The target was a bacterial DUF47 domain-containing protein: MFSLFPQKSIIFDLFEKSAQNVHEGAKALKELFENYQDLSDKVKKIKDLEHLGDDITHQIIDHLAKTFITPLDREDIHRIAQRLDDILDQLDMAANRMLIFGIPQPTNEAKEFSKVLYKSTALLIEAISSLRNLKNHHNILNCCLEIHTQENEADRLMQQAIARLFEEENDAKQIIKWKDIYQILESATDRCEDVADVLNTIIVKHA

The starting design was a 72-residue minibinder: SRRRRRRRRLFRRLARPVRREFRRVQRQIDELNRGEGGGADRRRRRRRRRRLRRRLLGLAFLVIPIKEFVEQ

A model of the two together, with the target as the first chain:
């Protein structure tokens, strides 16, 4: 039975494509904050990556509909696909806010958030590429541990950013704008951890 | 093959309480994720979620030495 469905490797290929696409989104956001020029073009680039991520997610769902036997539980496959897409959705939202709110320059905290997201999404690529062979469970769990470390840094950045915002900014509109942007950036780190949670579930189920 | 079957049964017995607790913790994290709405409670929910995730990861790490012990 199992030998009759060679498409089992396709799911892992699609996961890796999605994780790489999400990392390209984080990389593009980091570039947007570090070189704050051509904002409309850079925001469009991230929107295009979000569209590509949607396409990859649809391919995973379509494959599940056509396949009897899968290498992982269908619920777990669906969760990985959805949680990866959620990261990119948050990155797209953050980039779009920079344009819509007419932000003249990113803050140092925003730049630091983008570095956290760059690192966390890189760790997701490594963890997901290891998913093909669950003997690599130590590597997957170590990546998840490092993602949690990055979230701790994001939490520290959030506290610092909010404190500085209320201390130094006198314009209530600017406070509202930046509070919204920081919450989206921090939420993106939470979505990275959501993927890690699914990977932990898979290890526990298949150990 | 008989030895392999015995190892699988032993692993299932030893891992069952760890897997049960893992699922319980995961449900609590899912519940916190659904309740995310902002306001003053957002920071409190994030701290609780962080503690639960640390526990979740620890439970996952615990399953590995159980498997390695059984397969000696």
């Amino acid at each position: 039975m199992f030998s009759l469905f060679p498409q089992k490797s396709i799911i892992f290929d699609l996961f890796e494509k999605s994780a790489q696409n999400v990392h390209e989104g984080a990389k593009a956001l980091k570039e947007l904050f570090e070189n704050y020029q051509d904002l409309s073009d850079k925001v469009k680039k991230i929107k295009d990556l979000e569209h590509l991520g949607d396409d990859i997610t649809h391919q995973i769902i379509d494959h599940l509909a056509k396949t009897f036997i899968t290498p992982l539980d269908r619920e777990d496959i669906h969760r990985i696909a959805q949680r990866l897409d959620d990261i990119l959705d948050q990155l797209d939202m953050a980039a779009n806010r920079m344009l819509i709110f007419g932000i003249p320059q990113p803050t140092n905290e925003a730049k630091e958030f983008s570095k956290v997201l760059y690192k966390s999404t890189a760790l997701l690529i490594e963890a997901i590429s290891s998913l093909r062979n669950l003997k690599n469970h130590h590597n997957i769990l170590n990546c998840c541990l490092e993602i949690h470390t990055q979230e701790n840094e994001a939490d520290r950045l959030m506290q610092q950013a909010i404190a500085r915002l209320f201390e130094e900014e006198n314009d209530a509109k600017q406070i509202i704008k930046w509070k919204d942007i920081y919450q989206i950036l921090e939420s993106a780190t939470d979505r990275c951890e959501d993927v890690a949670d699914v990977l932990n579930t898979i290890i526990v189920k298949h150990a | 093959s008989r030895r392999r079957r015995r190892r699988r049964r032993l692993f299932r017995r030893l891992a069952r309480p760890v897997r049960r607790e893992f699922r319980r913790v995961q449900r609590q994290i899912d519940e916190l994720n659904r309740g995310e709405g902002g306001g003053a409670d957002r920071r409190r929910r994030r701290r609780r979620r962080r503690r639960l995730r640390r526990r979740l990861l620890g439970l996952a790490f615990l399953v590995i030495p159980i498997k390695e012990f059984v397969e000696q």

The site was mostly helical, and every residue numbered above 72 here is the target's. The binder's second helix laid arginines along an acidic stretch, including Glu186, Asp190, Glu193, Asp194 and Asp197, and hydrophobic side chains around Leu141. Its first helix rested near Thr201 and Val204. Nothing was measured in a lab: all structures and outcomes were computed.

Trial 1 combined Gln26Glu and Asn33Arg in the first helix with Ile64Val in the second. Gln26 had grazed Asp197 and Thr201, Asn33 had grazed Asp194, and Ile64 had packed against His137, His138 and Leu141. Predicted affinity was essentially unaltered, and the starting sequence remained the working design. Glu26 hydrogen-bonded to Thr201, while Arg33 formed salt bridges with Asp86 and Asp194 but approached the like-charged Arg83 and Arg191. The shorter Val64 lost Leu141. Gains and losses may have cancelled.

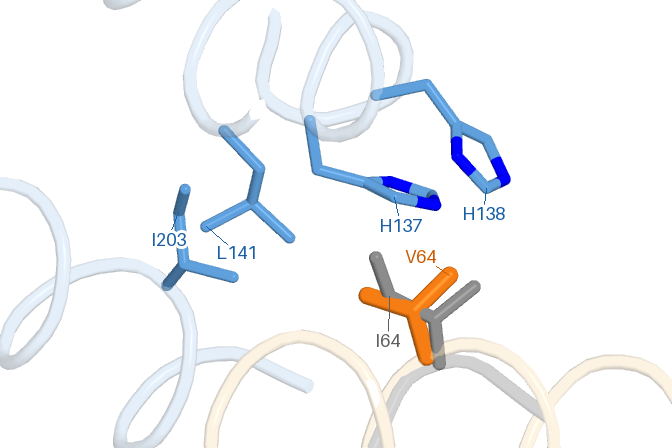
Ile64Val beside His137, His138, Leu141 and Ile203, with the old side chain gray, the new one orange and target residues blue. These views use one predicted model apiece and draw its polar contacts as dashes; the text counts only contacts that most of the models share.

Trial 2 made the swap Lys67Glu in the second helix, where lysine had rested against Ala207. The model suggested that this variant may well bind less tightly than the working design. Glutamate scarcely reached Ala207, perhaps because it has less hydrocarbon chain to pack with.

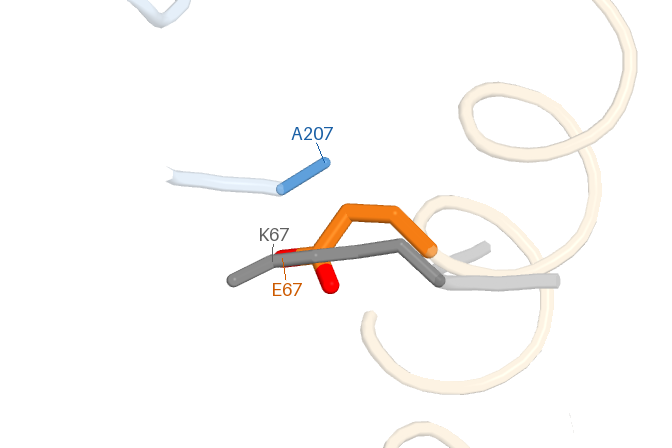
Lys67Glu beside Ala207.

Trial 3 brought together Phe11Leu, Leu57Gln and Glu68Met. Phe11, in the first helix, had touched Ala207. In the second, Leu57 had nestled among Leu141, Cys144, Leu145 and His148, and Glu68 had brushed His138. Predicted affinity slipped. Neither Leu11 nor Met68 held a steady contact. Gln57 hydrogen-bonded to His148, Asn200 and the Leu141 backbone but stopped packing against Leu141 and Cys144. A polar amide may suit this greasy patch poorly, though the three swaps could not be separated.

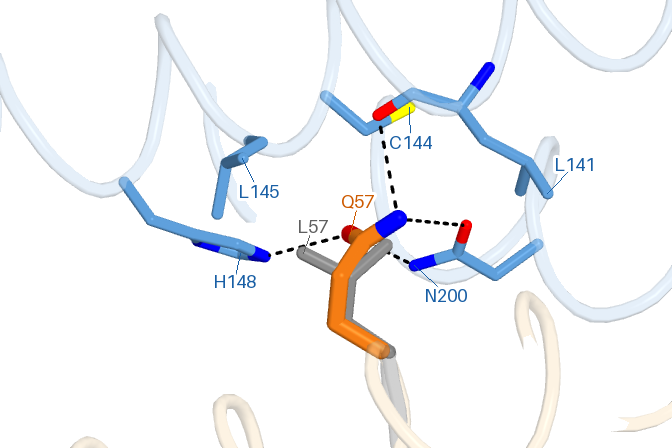
Leu57Gln among Leu141, Cys144, Leu145, His148 and Asn200.

Trial 4 tested Phe61Lys, a helical turn beyond Leu57, where the ring had lain against Leu141. Modelled binding got worse. Lysine only skimmed Leu141 and Leu145, and the neighbouring Leu57 and Ala60 lost their contacts with Cys144 and Leu141, respectively. Replacing the ring with a charge probably loosened this hydrophobic cluster.

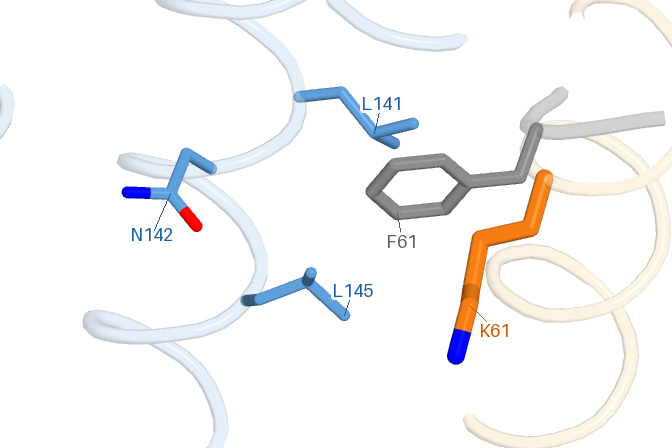
Phe61Lys near Leu141, Asn142 and Leu145.

Trial 5 combined Glu36Ala, Ala60Lys and Glu68Tyr. Glu36, in the loop between the helices, had no steady partner, Ala60 had sat against Leu141 and Asn200, and Glu68 had only grazed His138. Predicted affinity was severely compromised, and the model could not place the binder reliably. A long lysine in alanine's small space was a plausible cause, but it was not tested alone.

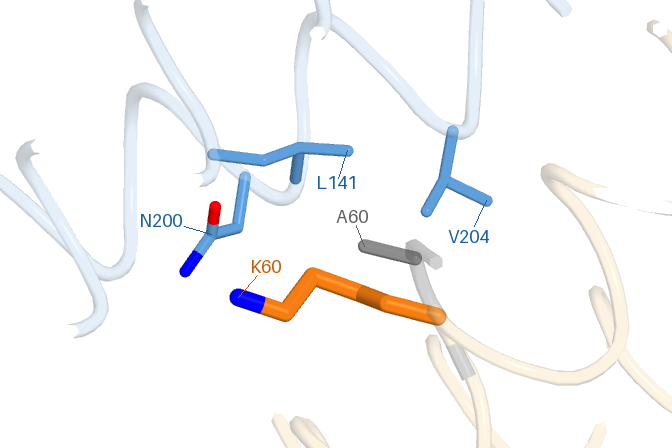
Ala60Lys with Leu141, Asn200 and Val204.

Trial 6 made the swap Arg49Asn in the second helix, where arginine had formed a salt bridge with Asp190. Taken alone, it was predicted to loosen binding. Asparagine found no lasting partner, and Arg53 stopped packing against His148. A short, neutral side chain presumably could not replace the charge pairing.

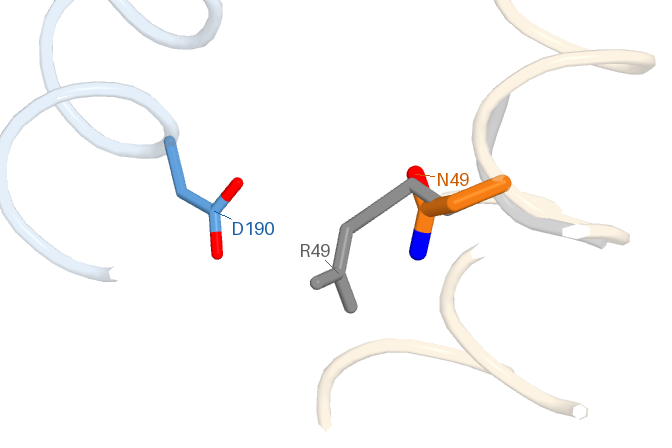
Arg49Asn near Asp190.

Trial 7 tested Ala60Arg by itself, at the alanine tucked against Leu141 and Asn200. Computed affinity fell steeply, and no dependable binding arrangement emerged. Together with the lysine variant, this suggested that position 60 had no room for a long, charged side chain.

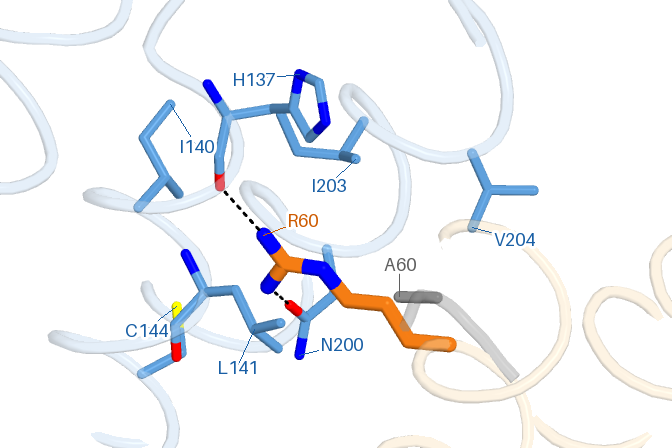
Ala60Arg with His137, Leu141, Cys144, Asn200, Ile203 and Val204.

Trial 8 introduced Leu57Phe at the leucine that met Leu141, Cys144, Leu145 and His148. Here, predicted binding got worse. The ring packed against Cys144 and Asn200 but gave up leucine's other partners, and Ala60 lost Leu141. Being hydrophobic was apparently not enough: leucine's branched shape seemed to fit better than either a flat ring or glutamine.

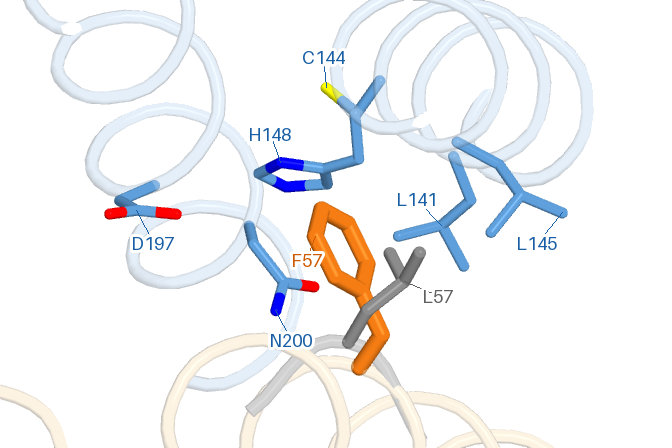
Leu57Phe among Leu141, Cys144, Leu145, His148, Asp197 and Asn200.

Trial 9 isolated Gln26Glu, at the glutamine that had lightly touched Asp197 and Thr201. Predicted affinity improved, and the variant became the working design. Glu26 hydrogen-bonded to Thr201, probably because a carboxylate is a good acceptor for a threonine hydroxyl. In hindsight, its companions in trial 1 may have masked a benefit.

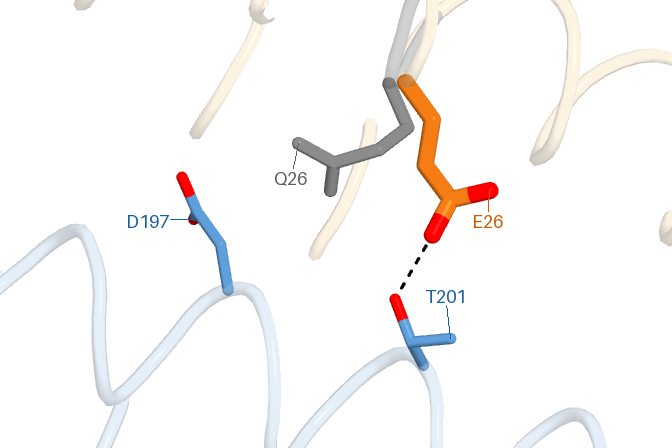
Gln26Glu beside Asp197 and Thr201.

Trial 10 combined Asp30Glu, Asn33Arg and Ile64Val. Asp30, in the first helix, had paired with Arg79, Asn33 had brushed Asp194, and Ile64 had met His137, His138 and Leu141. This variant was expected to bind less tightly than the working design. Glu30 lost the salt bridge despite keeping its charge, and Val64 again missed Leu141. Arg33 paired with Asp86 and Asp194 while lying close to Arg83. Either lost contact could have contributed.

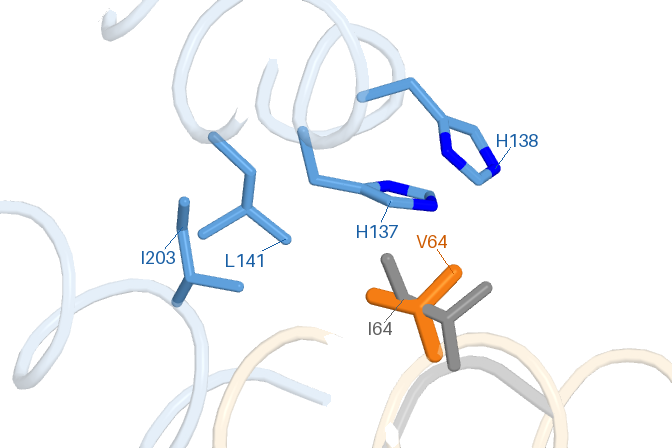
Ile64Val with His137, His138, Leu141 and Ile203.

Trial 11 made the swaps Arg43Lys, Arg53Glu and Phe61Met, all in the second helix. Arg43 had no steady contact, and Phe61 had touched Leu141. Arg53 had packed against His148 and formed salt bridges with Glu193, Asp194 and Asp197. Modelled affinity dropped sharply. Lys43 remained unengaged and Met61 kept Leu141, but Glu53 put a negative charge among those acids. Repulsion was the likeliest explanation, although the swap was not isolated.

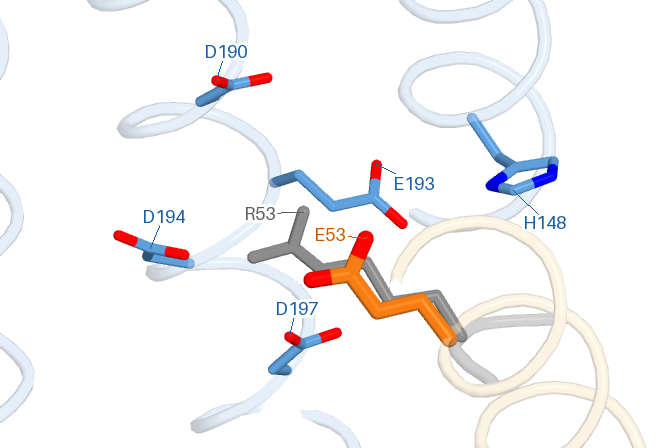
Arg53Glu with His148, Asp190, Glu193, Asp194 and Asp197.

Trial 12 tested Arg49Lys, where arginine had paired with Asp190 while sitting near the positive Arg191. Predicted binding got better, and the swap was carried forward. Lysine kept both relationships, Arg53 gained a salt bridge with Asp190, and Arg46 lost one with Asp155. Unlike asparagine, lysine preserved the charge, and its smaller tip may have let Arg53 share Asp190.

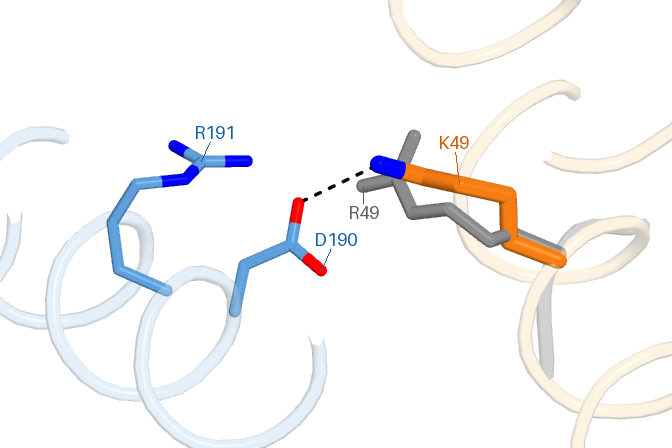
Arg49Lys beside Asp190 and Arg191.

Trial 13 introduced Arg53Met, at the arginine now bridging Asp190, Glu193, Asp194 and Asp197. Computed affinity was badly compromised, with no trustworthy placement of the binder. Methionine is long enough to pack but cannot form salt bridges. Read alongside the glutamate variant, this pointed to a need for positive charge here.

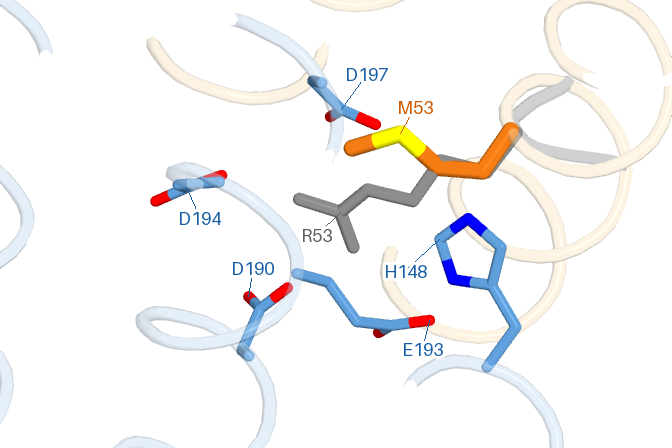
Arg53Met laid onto the working design's pose, with His148, Asp190, Glu193, Asp194 and Asp197.

Trial 14 tested Asn33Arg alone. In the current working design, Asn33 hydrogen-bonded to Asp194. The prediction was that the variant may well bind about as tightly, and it was not kept. Arginine lost that bond and lay near Arg83, this time without salt bridges. The contacts did not explain why this cost so little.

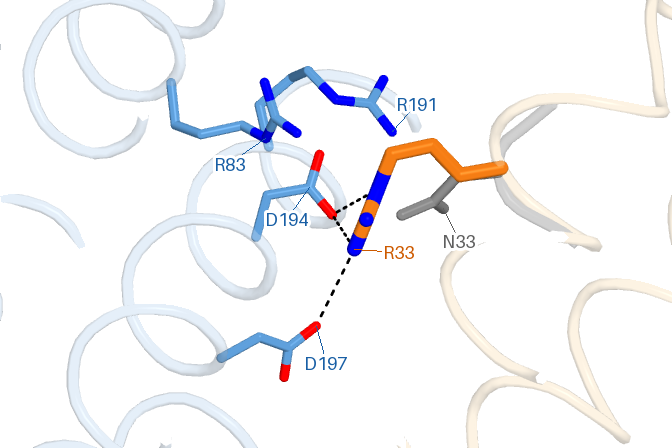
Asn33Arg near Arg83, Arg191, Asp194 and Asp197.

Trial 15 combined Arg19Ile, Asn33Arg and Pro65Ala. Arg19, in the first helix, had hydrogen-bonded to the backbone of Val204 and Ala207, Asn33 had bonded to Asp194, and Pro65, in the second helix, had no steady contact. Predicted affinity climbed, and all three swaps entered the working design. Ile19 packed against Val204, Arg33 again sat near Arg83, and Ala65 stayed unengaged. Nearby, Ile64 traded His138 for Ile203 and Glu68 bonded to His138, while Glu26 lost a salt bridge it had acquired with Arg79. Since Asn33Arg alone had been neutral, the gain may have come from hydrophobic packing at 19, a more regular helix without proline, or both.

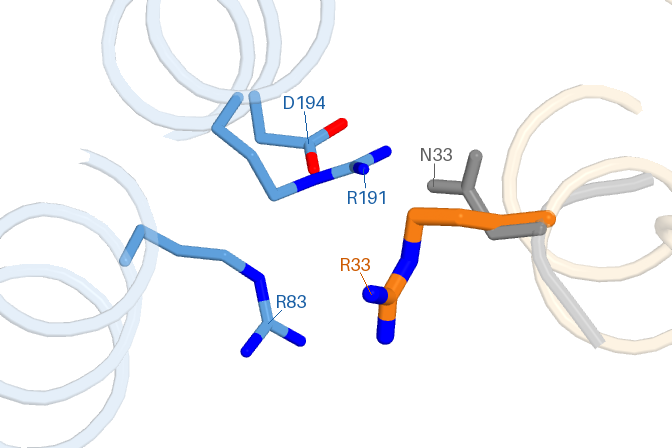
Asn33Arg with Arg83, Arg191 and Asp194.

Trial 16 brought together Glu26Lys, Asp30Arg and Glu68Pro. Glu26 had hydrogen-bonded to Thr201, Asp30 by now only grazed Arg79, and Glu68 had bonded to His137 and His138. Modelled binding got worse. Lys26 hardly touched Thr201, and neither Arg30 nor Pro68 held a contact. The lost hydrogen bonds, added positive charge near Arg79 or a proline-distorted helix could each have been responsible.

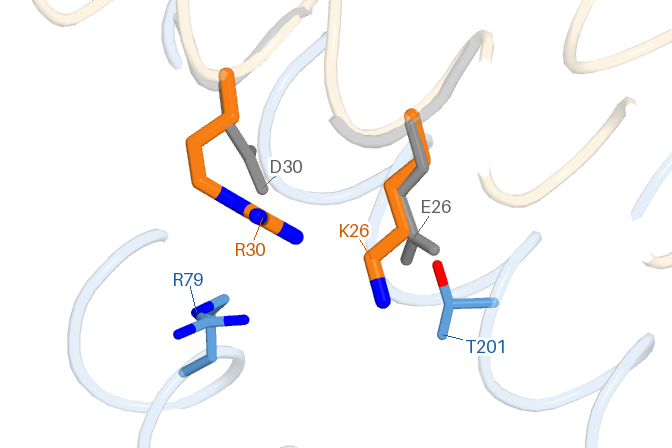
Glu26Lys and Asp30Arg near Arg79 and Thr201.

Trial 17 made the loop swap Glu36Lys, where glutamate had sat near the like-charged Asp190. Predicted affinity was about the same, and the working design stayed. Lysine removed that unfavourable pairing but found no steady partner, suggesting that this position contributed little.

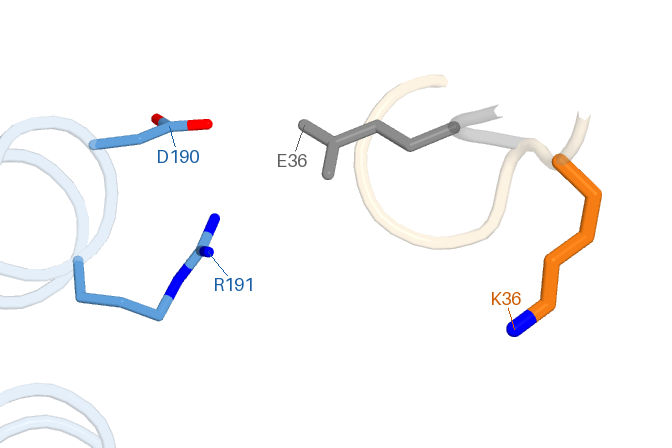
Glu36Lys near Asp190 and Arg191.

The best design came from trial 15 and carried Arg19Ile, Gln26Glu, Asn33Arg, Arg49Lys and Pro65Ala. It had a confidently modelled interface and was predicted to bind far better than the start: SRRRRRRRRLFRRLARPVIREFRRVERQIDELRRGEGGGADRRRRRRRKRRLRRRLLGLAFLVIAIKEFVEQ

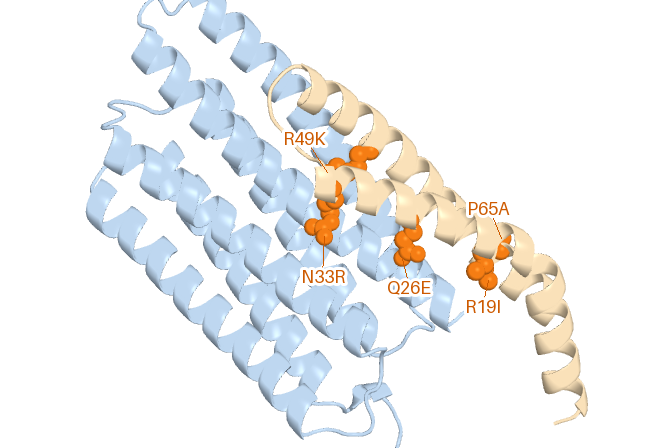
The final complex, with the target pale blue, the binder pale orange and side chains that differ from the start as orange spheres.

Against this target, the predictions favored positive charge along the acidic stretch, above all Arg53 facing Asp190, Glu193, Asp194 and Asp197, with lysine preferred at 49. Around Leu141, they favored a close hydrophobic fit from Leu57, a small Ala60 and Phe61, with Lys67 reaching Ala207 further along. In the first helix, they favored glutamate at 26 to accept a hydrogen bond from Thr201. Ile19 against Val204 and alanine in place of Pro65 were supported only as part of a combination, while positions 33 and 36 seemed tolerant. The changes to avoid, by these predictions, were removing the positive charge at 49 or 53, putting a long charged side chain at 60, reshaping Leu57, and placing lysine at 61 or glutamate at 67.